# Fitting a helical minibinder to an ascorbate-specific EIIA protein

The surface covered by this binder combines a helical face, where hydrophobic side chains lie among charged ones, with neighboring loops carrying aliphatic, aromatic and polar groups. It belongs to the ascorbate-specific PTS system EIIA component from Mediterraneibacter. The binder is a helical miniprotein of 94 residues.

Target sequence: MLSEYLNEKTIRTNIAASDWKEAIQKAGQILVDEGIAENTYIEAMIENGEVNGGYFVLVPGVAVPHAKSEAGVNKVGMSLMTLKEPINFITSPNNPVKLVICLAATDNNTHIDALKLLADFLGDEDSVCQVMQAKERKEVINVLNQYN

Starting binder sequence: SEEERRRYKREVLAEFNRLVQELKDAVERGESDERLLSIIRKMRKIVEGEVIDREILKHMLEKFEEMENNLDDKKIIRKGRRIVQALFNAALFQ

Folding the sequences together gives this model.
């Protein structure tokens, strides 16, 4: 269930970030603070963003940074961060980004399973828009409860 | 075997194309959103299948884009395209 990974501990709203690297650093720090991943995983997500960053922006306005589990994933987890102001990731037709969901998975199969949990949410334009406009974590949680 | 993988890919594409036609027909007949969603759920299961490679996902994405451009604007078809687009973008990283 999506609420197992995205809850009050892993959601932050209205966060300032000046560029996509800072956005990944801040969203990834949530994973580190919760013991889901190590600092080396944040570095790996940024490195992947430099090489493949356009593919992180999965739908308009939403980036889903991730990297290989070998870079420092301890357990399956997610973080969700809404940005105060939208920013651009490296070349993507889905820019600008207002919503960053970091994904940590212990292997490729759990990575795909985690994306399947997000898929119904990401496919719902209205729900994504509501989350992007949310100013408090409670608003985000209320929207995400529809996908349990 | 390589021959088994090629046969599997052809069967997956054939089934997806049948569902594309079924969805087009249902939209043109003005069938209910419930019916359209049931067809899209079947298409999603194909996309979520374990060994979906990049060429198959690209084909599926192209078909959704074609339907979205050529049929009356349906929120449900756009939802299906967004799901496939998200999975395709994520699969490029694999």
């Amino acid at each position: 269930m999506l609420s197992e990974y995205l809850n009050e501990k892993t959601i932050r709203t209205n966060i300032a970030a000046s560029d996509w690297k800072e956005a990944i650093q801040k969203a990834g720090q949530i994973l580190v603070d919760e013991g889901i991943a190590e600092n080396t995983y944040i570095e790996a997500m940024i490195e992947n963003g430099e090489v493949n960053g356009g593919y992180f922006v999965l739908v308009p306005g939403v980036a889903v940074p991730h990297a290989k589990s070998e870079a420092g994933v301890n357990k399956v987890g997610m973080s969700l961060m809404t940005l105060k102001e939208p920013i651009n990731f490296i070349t993507s037709p889905n820019n600008p980004v207002k919503l960053v969901i970091c994904l940590a998975a212990t292997d490729n199969n759990t990575h795909i399973d985690a994306l399947k949990l997000l898929a119904d949410f990401l496919g719902d334009e209205d729900s994504v828009c509501q989350v992007m406009q949310a100013k408090e974590r409670k608003e985000v949680i209320n929207v995400l409860n529809q996908y349990n | 075997s390589e021959e088994e993988r090629r046969r599997y890919k052809r069967e997956v594409l054939a089934e997806f194309n049948r569902l594309v036609q079924e969805l087009k027909d249902a939209v043109e007949r003005g069938e209910s959103d419930e019916r359209l969603l049931s067809i899209i759920r079947k298409m999603r299961k194909i996309v979520e299948g374990e060994v979906i490679d990049r060429e198959i996902l690209k084909h599926m994405l192209e078909k959704f884009e074609e339907m979205e451009n050529n049929l009356d604007d349906k929120k449900i078809i756009r939802k299906g395209r967004r799901i496939v687009q998200a999975l395709f973008n994520a699969a490029l990283f694999q």

Every structure and effect on binding described here is computed, not measured.

At the start, the binder's helix 4 supplies most of the interface. Its Ile83, Ala86 and Ala90 rest against target Ala119, Leu58 and Leu115, respectively, while its Arg82 and Asn89 hydrogen-bond to the target backbone. From helix 2, binder Arg44 forms a salt bridge with target Asp120. Each trial alters the best design so far, called the baseline, and is compared with it.

## Trial 1: Q85M and L92R

The swaps Q85M and L92R, both in helix 4, leave predicted binding about the same. Binder Gln85 only grazes target Leu58, whereas methionine lies against target Val59. Binder Arg92 meets target Tyr55, as leucine did. The added hydrophobic contact brings no evident benefit in this pairing, and neither swap is kept.

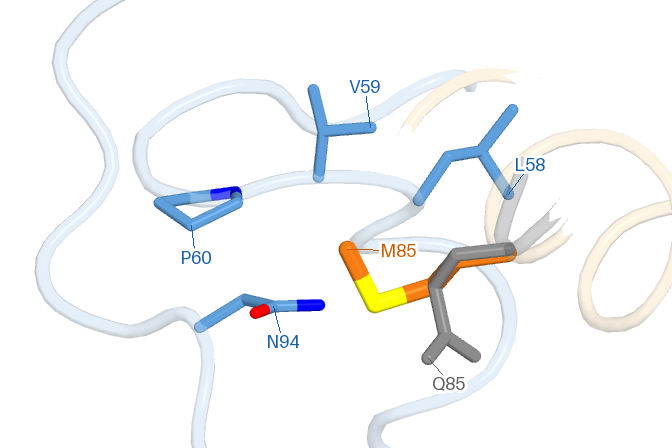
Q85M beside target Leu58, Val59, Pro60 and Asn94, with the old side chain gray, the new one orange and target residues blue. Each close-up shows one of several predicted models, with close polar atoms joined by dashes; only those that persist from model to model count as bonds in the text.

## Trial 2: Q85E

With Q85E alone, the modelled interface improves greatly. Glutamate is close to glutamine in size but negatively charged, and here it lies against target Val59 and hydrogen-bonds to target Asn94, whose amide can donate to a carboxylate.

The whole binder also shifts. Its Arg6 reaches target Val51, its Asp53 meets target Ile112, and its Glu55 forms a salt bridge with target Lys116. Salt bridges from binder Arg44 and Lys75 to target Asp120 and Asp126 disappear, as does the packing of binder Glu48 against target Lys116. The gain may therefore reflect the new pose as well as the new hydrogen bond. Q85E enters the baseline.

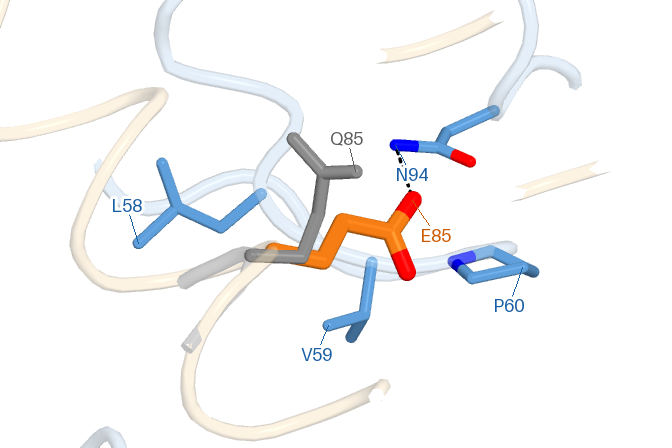
Q85E with target Leu58, Val59, Pro60 and Asn94.

## Trial 3: A86W

A86W, in helix 4, is computed to be strongly unfavorable. The small binder Ala86 fits against target Leu58 and Ala119, and tryptophan extends further to target Val64, Leu115, Leu118 and Leu122. Although binder Arg82 gains a salt bridge, binder Arg6, Glu85 and Ala90 lose packing contacts. The bulky ring probably makes its own contacts at the expense of the surrounding fit, and alanine stays.

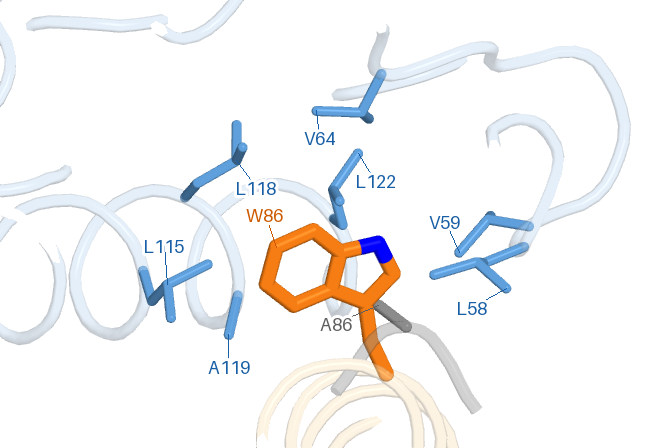
A86W among target Leu58, Val64, Leu115, Leu118, Ala119 and Leu122.

## Trial 4: I83M

Making I83M, one turn earlier in the helix, gives a far poorer predicted binder. Binder Ile83 sits against target Ala119, Asp120 and Gly123, but the methionine variant cannot be placed reliably on the target. A compact, branched side chain may suit these small residues better than a flexible one, though there are no new contacts to confirm this. Isoleucine is retained.

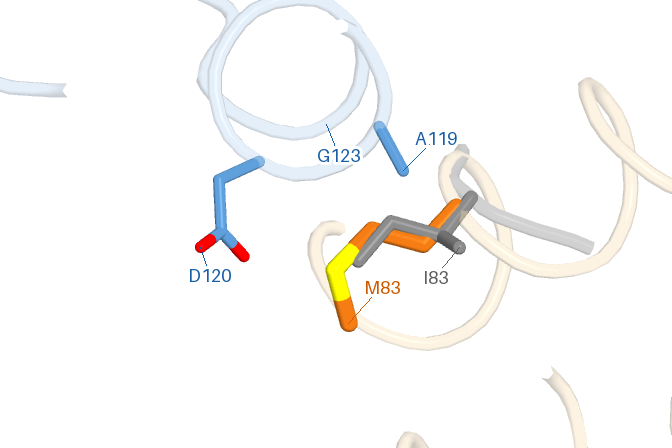
I83M with target Ala119, Asp120 and Gly123.

## Trial 5: D53I

The swap D53I, in the loop before helix 3, is computed to be roughly neutral. Binder Asp53 hydrogen-bonds to target Asn108 and touches target Ile112, while isoleucine keeps only the latter contact. A better hydrophobic match may offset the lost bond. The baseline is unchanged.

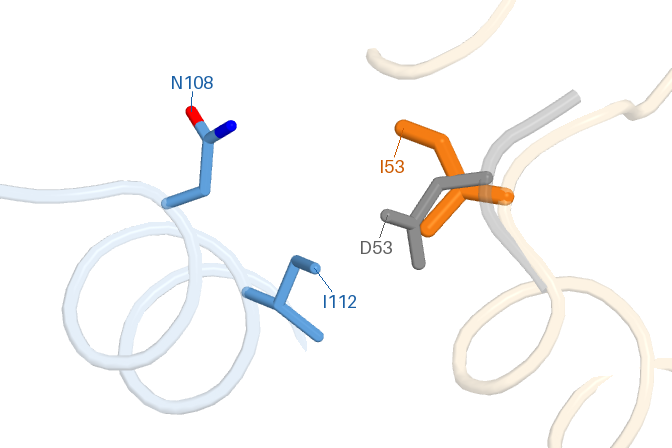
D53I beside target Asn108 and Ile112.

## Trial 6: R6L and F93Y

Combining R6L in helix 1 with F93Y in helix 4 makes little difference to the modelled interface. Binder Arg6 rests on target Val51, which the shorter leucine scarcely reaches. Binder Tyr93 keeps phenylalanine's contacts with target Asn52 and Tyr55 and adds target Asn48 and His66. The effects could cancel, or both could be small. Neither swap is carried forward.

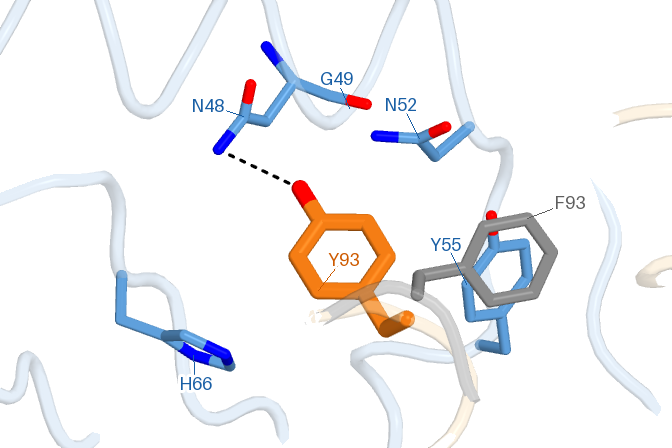
F93Y among target Asn48, Asn52, Tyr55 and His66.

## Trial 7: Q94N

Shortening the binder's last residue by Q94N yields neither a better nor a poorer predicted binder. Binder Gln94 has no stable partner in this baseline, and asparagine only brushes target His66. With both amides so loosely engaged, their length seems to matter little. Glutamine remains.

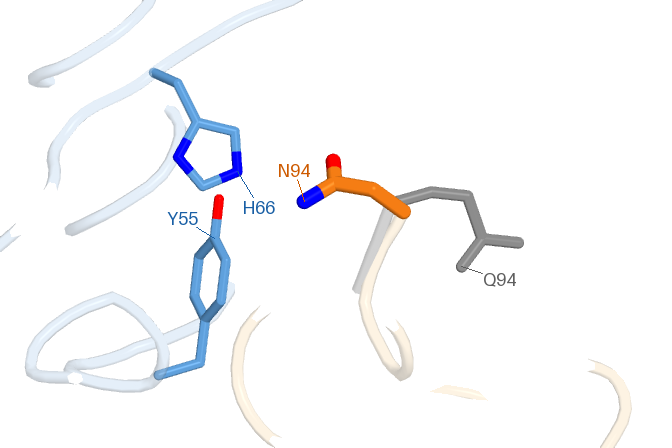
Q94N near target Tyr55 and His66.

## Trial 8: H59D

After H59D, in helix 3, the modelled interface deteriorates. Binder His59 lies against target Lys116 and hydrogen-bonds to target Asp120. Aspartate keeps the lysine contact but loses the bond, and its negative charge probably repels target Asp120. Binder Ile83, Ala86 and Ala90 also lose some packing, suggesting that the disturbance spreads to helix 4. The swap is dropped.

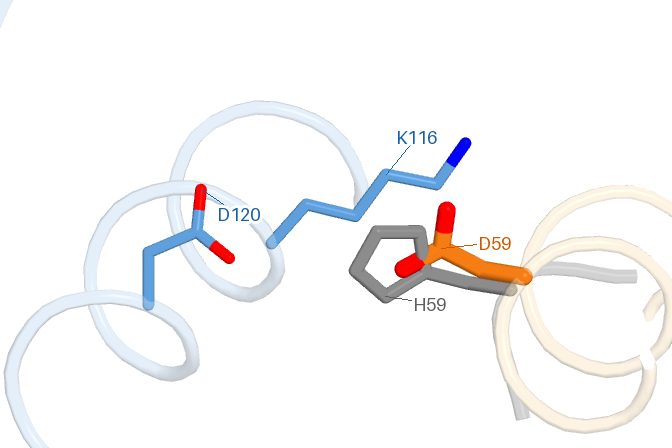
H59D beside target Lys116 and Asp120.

## Trial 9: I56T and A90M

Together, I56T in helix 3 and A90M in helix 4 produce a much poorer predicted binder. Binder Ile56 nestles against target Ile112 and Lys116, whereas the smaller, more polar threonine makes no lasting contact. Binder Met90 keeps alanine's contact with target Leu115 but exchanges target Leu58 for His66. Packing is also lost at binder Arg6, Glu85 and Ala86.

Reduced hydrophobic contact at position 56, crowding at position 90, or both could be responsible. This trial cannot separate them, and both swaps are discarded.

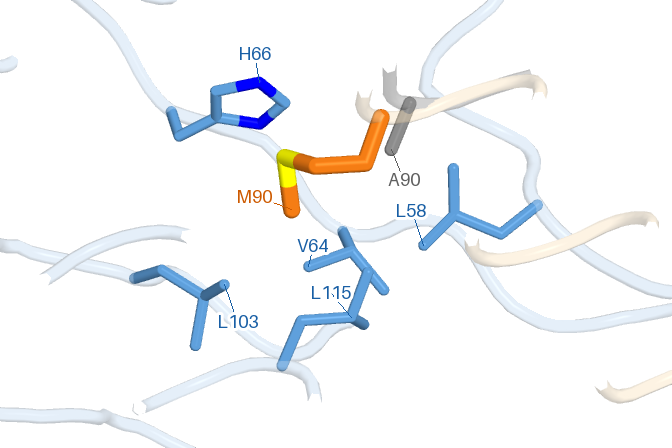
A90M among target Leu58, Val64, His66, Leu103 and Leu115.

## Trial 10: E85N and F93V

The helix 4 pair E85N and F93V is computed to be unfavorable. The shorter, neutral binder Asn85 gives up glutamate's contacts with target Val59 and Asn94 and merely skims target Leu58. Binder Val93 still meets target Asn52 and Tyr55, while binder Arg6, Ala86 and Ala90 lose contacts. Position 85 is a plausible cause, but removing the aromatic ring may also contribute. The baseline stands.

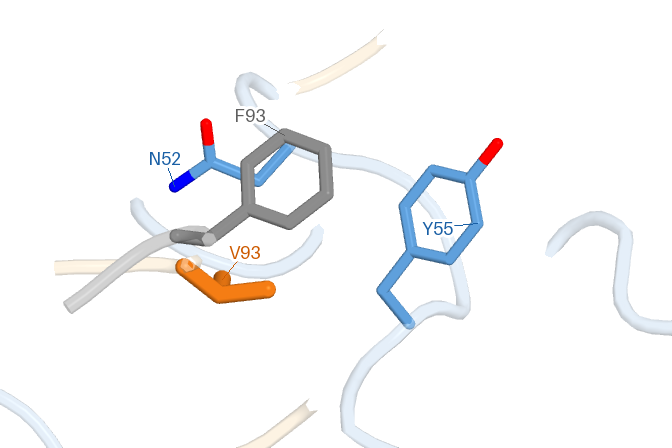
F93V beside target Asn52 and Tyr55.

## Trial 11: L87M

When L87M is made in helix 4, the modelled interface deteriorates sharply. Binder Leu87 covers target Leu115 and Ala119, on the hydrophobic part of the helical face. The variant has no dependable docked arrangement, so its contacts cannot be interpreted. Both residues are hydrophobic and similar in size, which suggests that leucine's branched shape matters. Leucine stays.

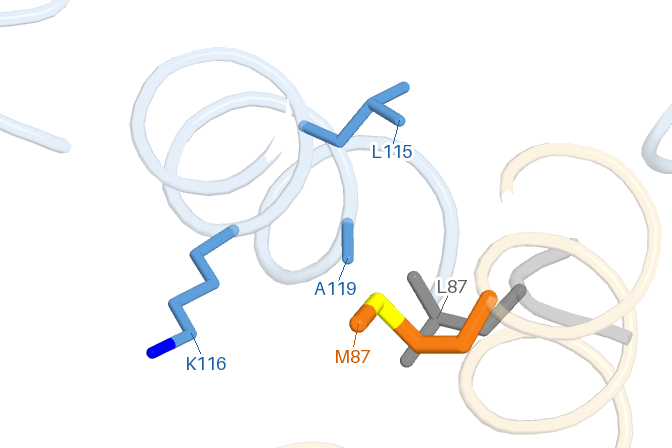
L87M with target Leu115, Lys116 and Ala119.

## Trial 12: I56A

On its own, I56A in helix 3 gives a far poorer predicted binder. Alanine removes most of the side chain that meets target Ile112 and Lys116, and the binder's placement becomes uncertain. Lysine has a hydrocarbon stem, so both target residues can offer nonpolar surface. A need for hydrophobic bulk here would also fit the threonine variant in trial 9. Isoleucine is kept.

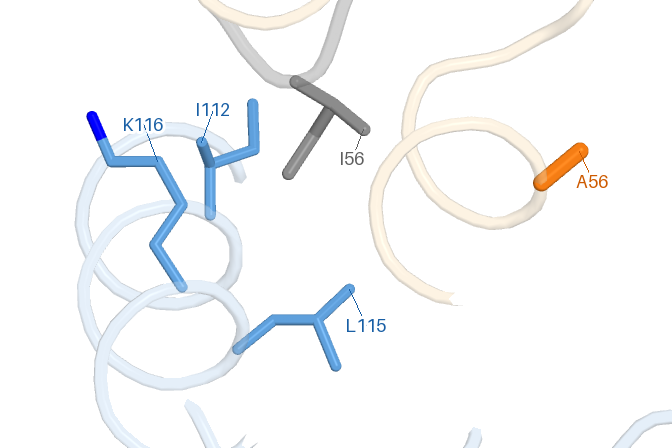
I56A laid onto the earlier design's pose, beside target Ile112, Leu115 and Lys116.

## Trial 13: R10K

Predicted binding is essentially unchanged by R10K in helix 1. Binder Arg10 has no persistent target contact, whereas lysine hydrogen-bonds to the backbone of target Val51 and touches target Asn52. Binder Arg6 also gains a bond to that asparagine. The contacts do not explain the lack of benefit, and the swap is not adopted.

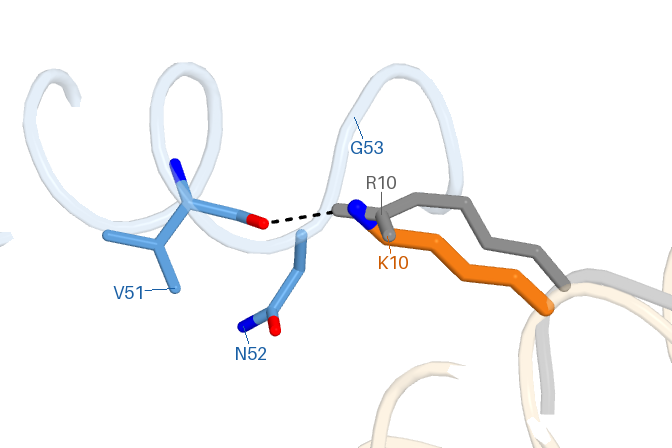
R10K near target Val51, Asn52 and Gly53.

## Trial 14: E85A

The helix 4 swap E85A is computed to be highly unfavorable. Alanine loses the packing against target Val59 and the hydrogen bond to target Asn94, and binder His59 loses its bond to target Asp120. Of the residues tried at position 85, methionine also reaches the valine, but only glutamate bonds to the asparagine. That polar interaction may help hold the pose, and glutamate is retained.

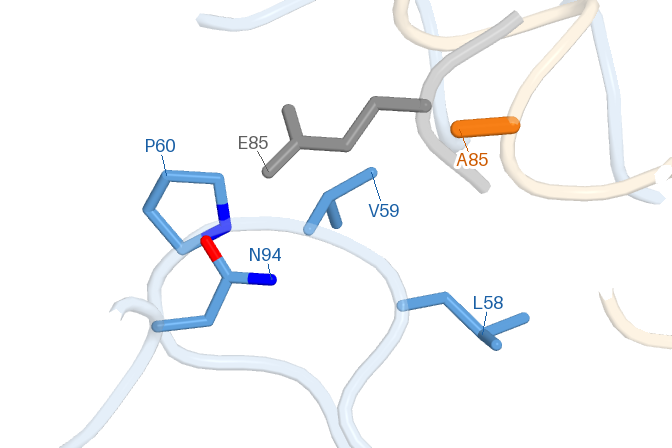
E85A with target Leu58, Val59, Pro60 and Asn94.

## Trial 15: N17H and H59Y

Together, N17H in helix 1 and H59Y in helix 3 produce a better predicted binder. Binder His17 touches target Pro93, as asparagine did. Binder Tyr59 preserves histidine's contact with target Lys116 and its hydrogen bond to target Asp120, and now also packs against that aspartate. A ring bearing a hydroxyl donor is a reasonable match for a lysine stem beside a carboxylate.

Elsewhere, binder Arg6 bonds to target Asn52, binder Glu55 meets target Ile112, and binder Arg82 forms a salt bridge with target Glu125, while binder Ala86 leaves target Ala119. Neither swap is tested alone, so the gain belongs to the pair, and both join the baseline.

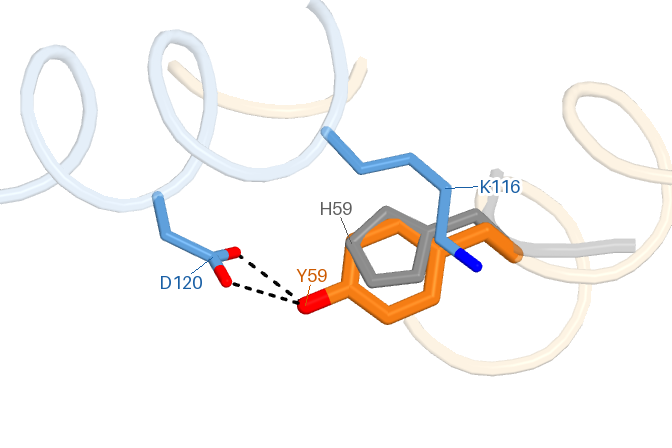
H59Y beside target Lys116 and Asp120.

## Trial 16: Q94D

At the binder's terminus, Q94D is computed to be about neutral. In the current baseline, binder Gln94 hydrogen-bonds to target His111, and aspartate bonds to both target His66 and His111. However, binder Glu55 loses its salt bridge to target Lys116, and binder Ala90 leaves target Leu58. These changes may balance out, and the swap is not kept.

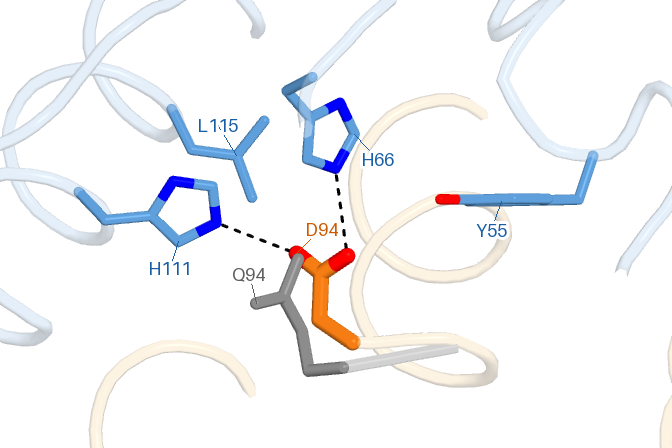
Q94D among target Tyr55, His66, His111 and Leu115.

## The final design

The best design overall comes from trial 15 and carries N17H, H59Y and Q85E. It is a far better predicted binder than the starting design, and its interface is modelled with confidence.

Final binder sequence: SEEERRRYKREVLAEFHRLVQELKDAVERGESDERLLSIIRKMRKIVEGEVIDREILKYMLEKFEEMENNLDDKKIIRKGRRIVEALFNAALFQ

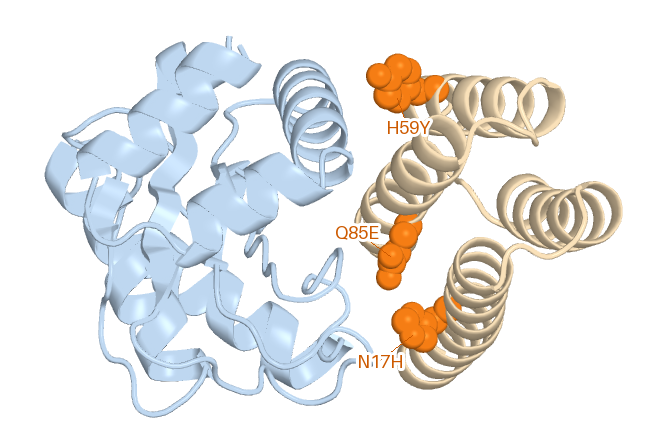
The whole final complex, with the target pale blue, the binder pale orange and the side chains changed by N17H, H59Y and Q85E as orange spheres.

## What this target wants from a binder

Against the target's helical face, the predictions favor branched hydrophobic side chains: binder Ile56 on target Ile112 and Lys116, binder Ile83 on target Ala119 and Asp120, and binder Leu87 on target Leu115 and Ala119. Beside target Leu58, they favor a small alanine at binder position 86 and, less certainly, at position 90.

Around this core, they favor well-matched polar groups. The clearest case is binder Glu85, reaching target Val59 and Asn94. Binder position 59 appears to suit a ring that can donate a hydrogen bond to target Asp120, with tyrosine, accompanied by binder His17, the best combination tried. Binder Arg82 and Asn89 bond to the backbone of target Leu122 and Leu58 in both the starting and final models, although no swap tests them.

The predictions argue against methionine at binder positions 83 and 87, tryptophan at 86, aspartate at 59, and trimming the side chain at 56 or 85. The swaps tried at binder positions 6, 10, 53, 92 and 94, and tyrosine at 93, appear tolerated but bring no computed gain. Additional contacts alone do not make a better predicted binder, especially when they disturb the existing fit.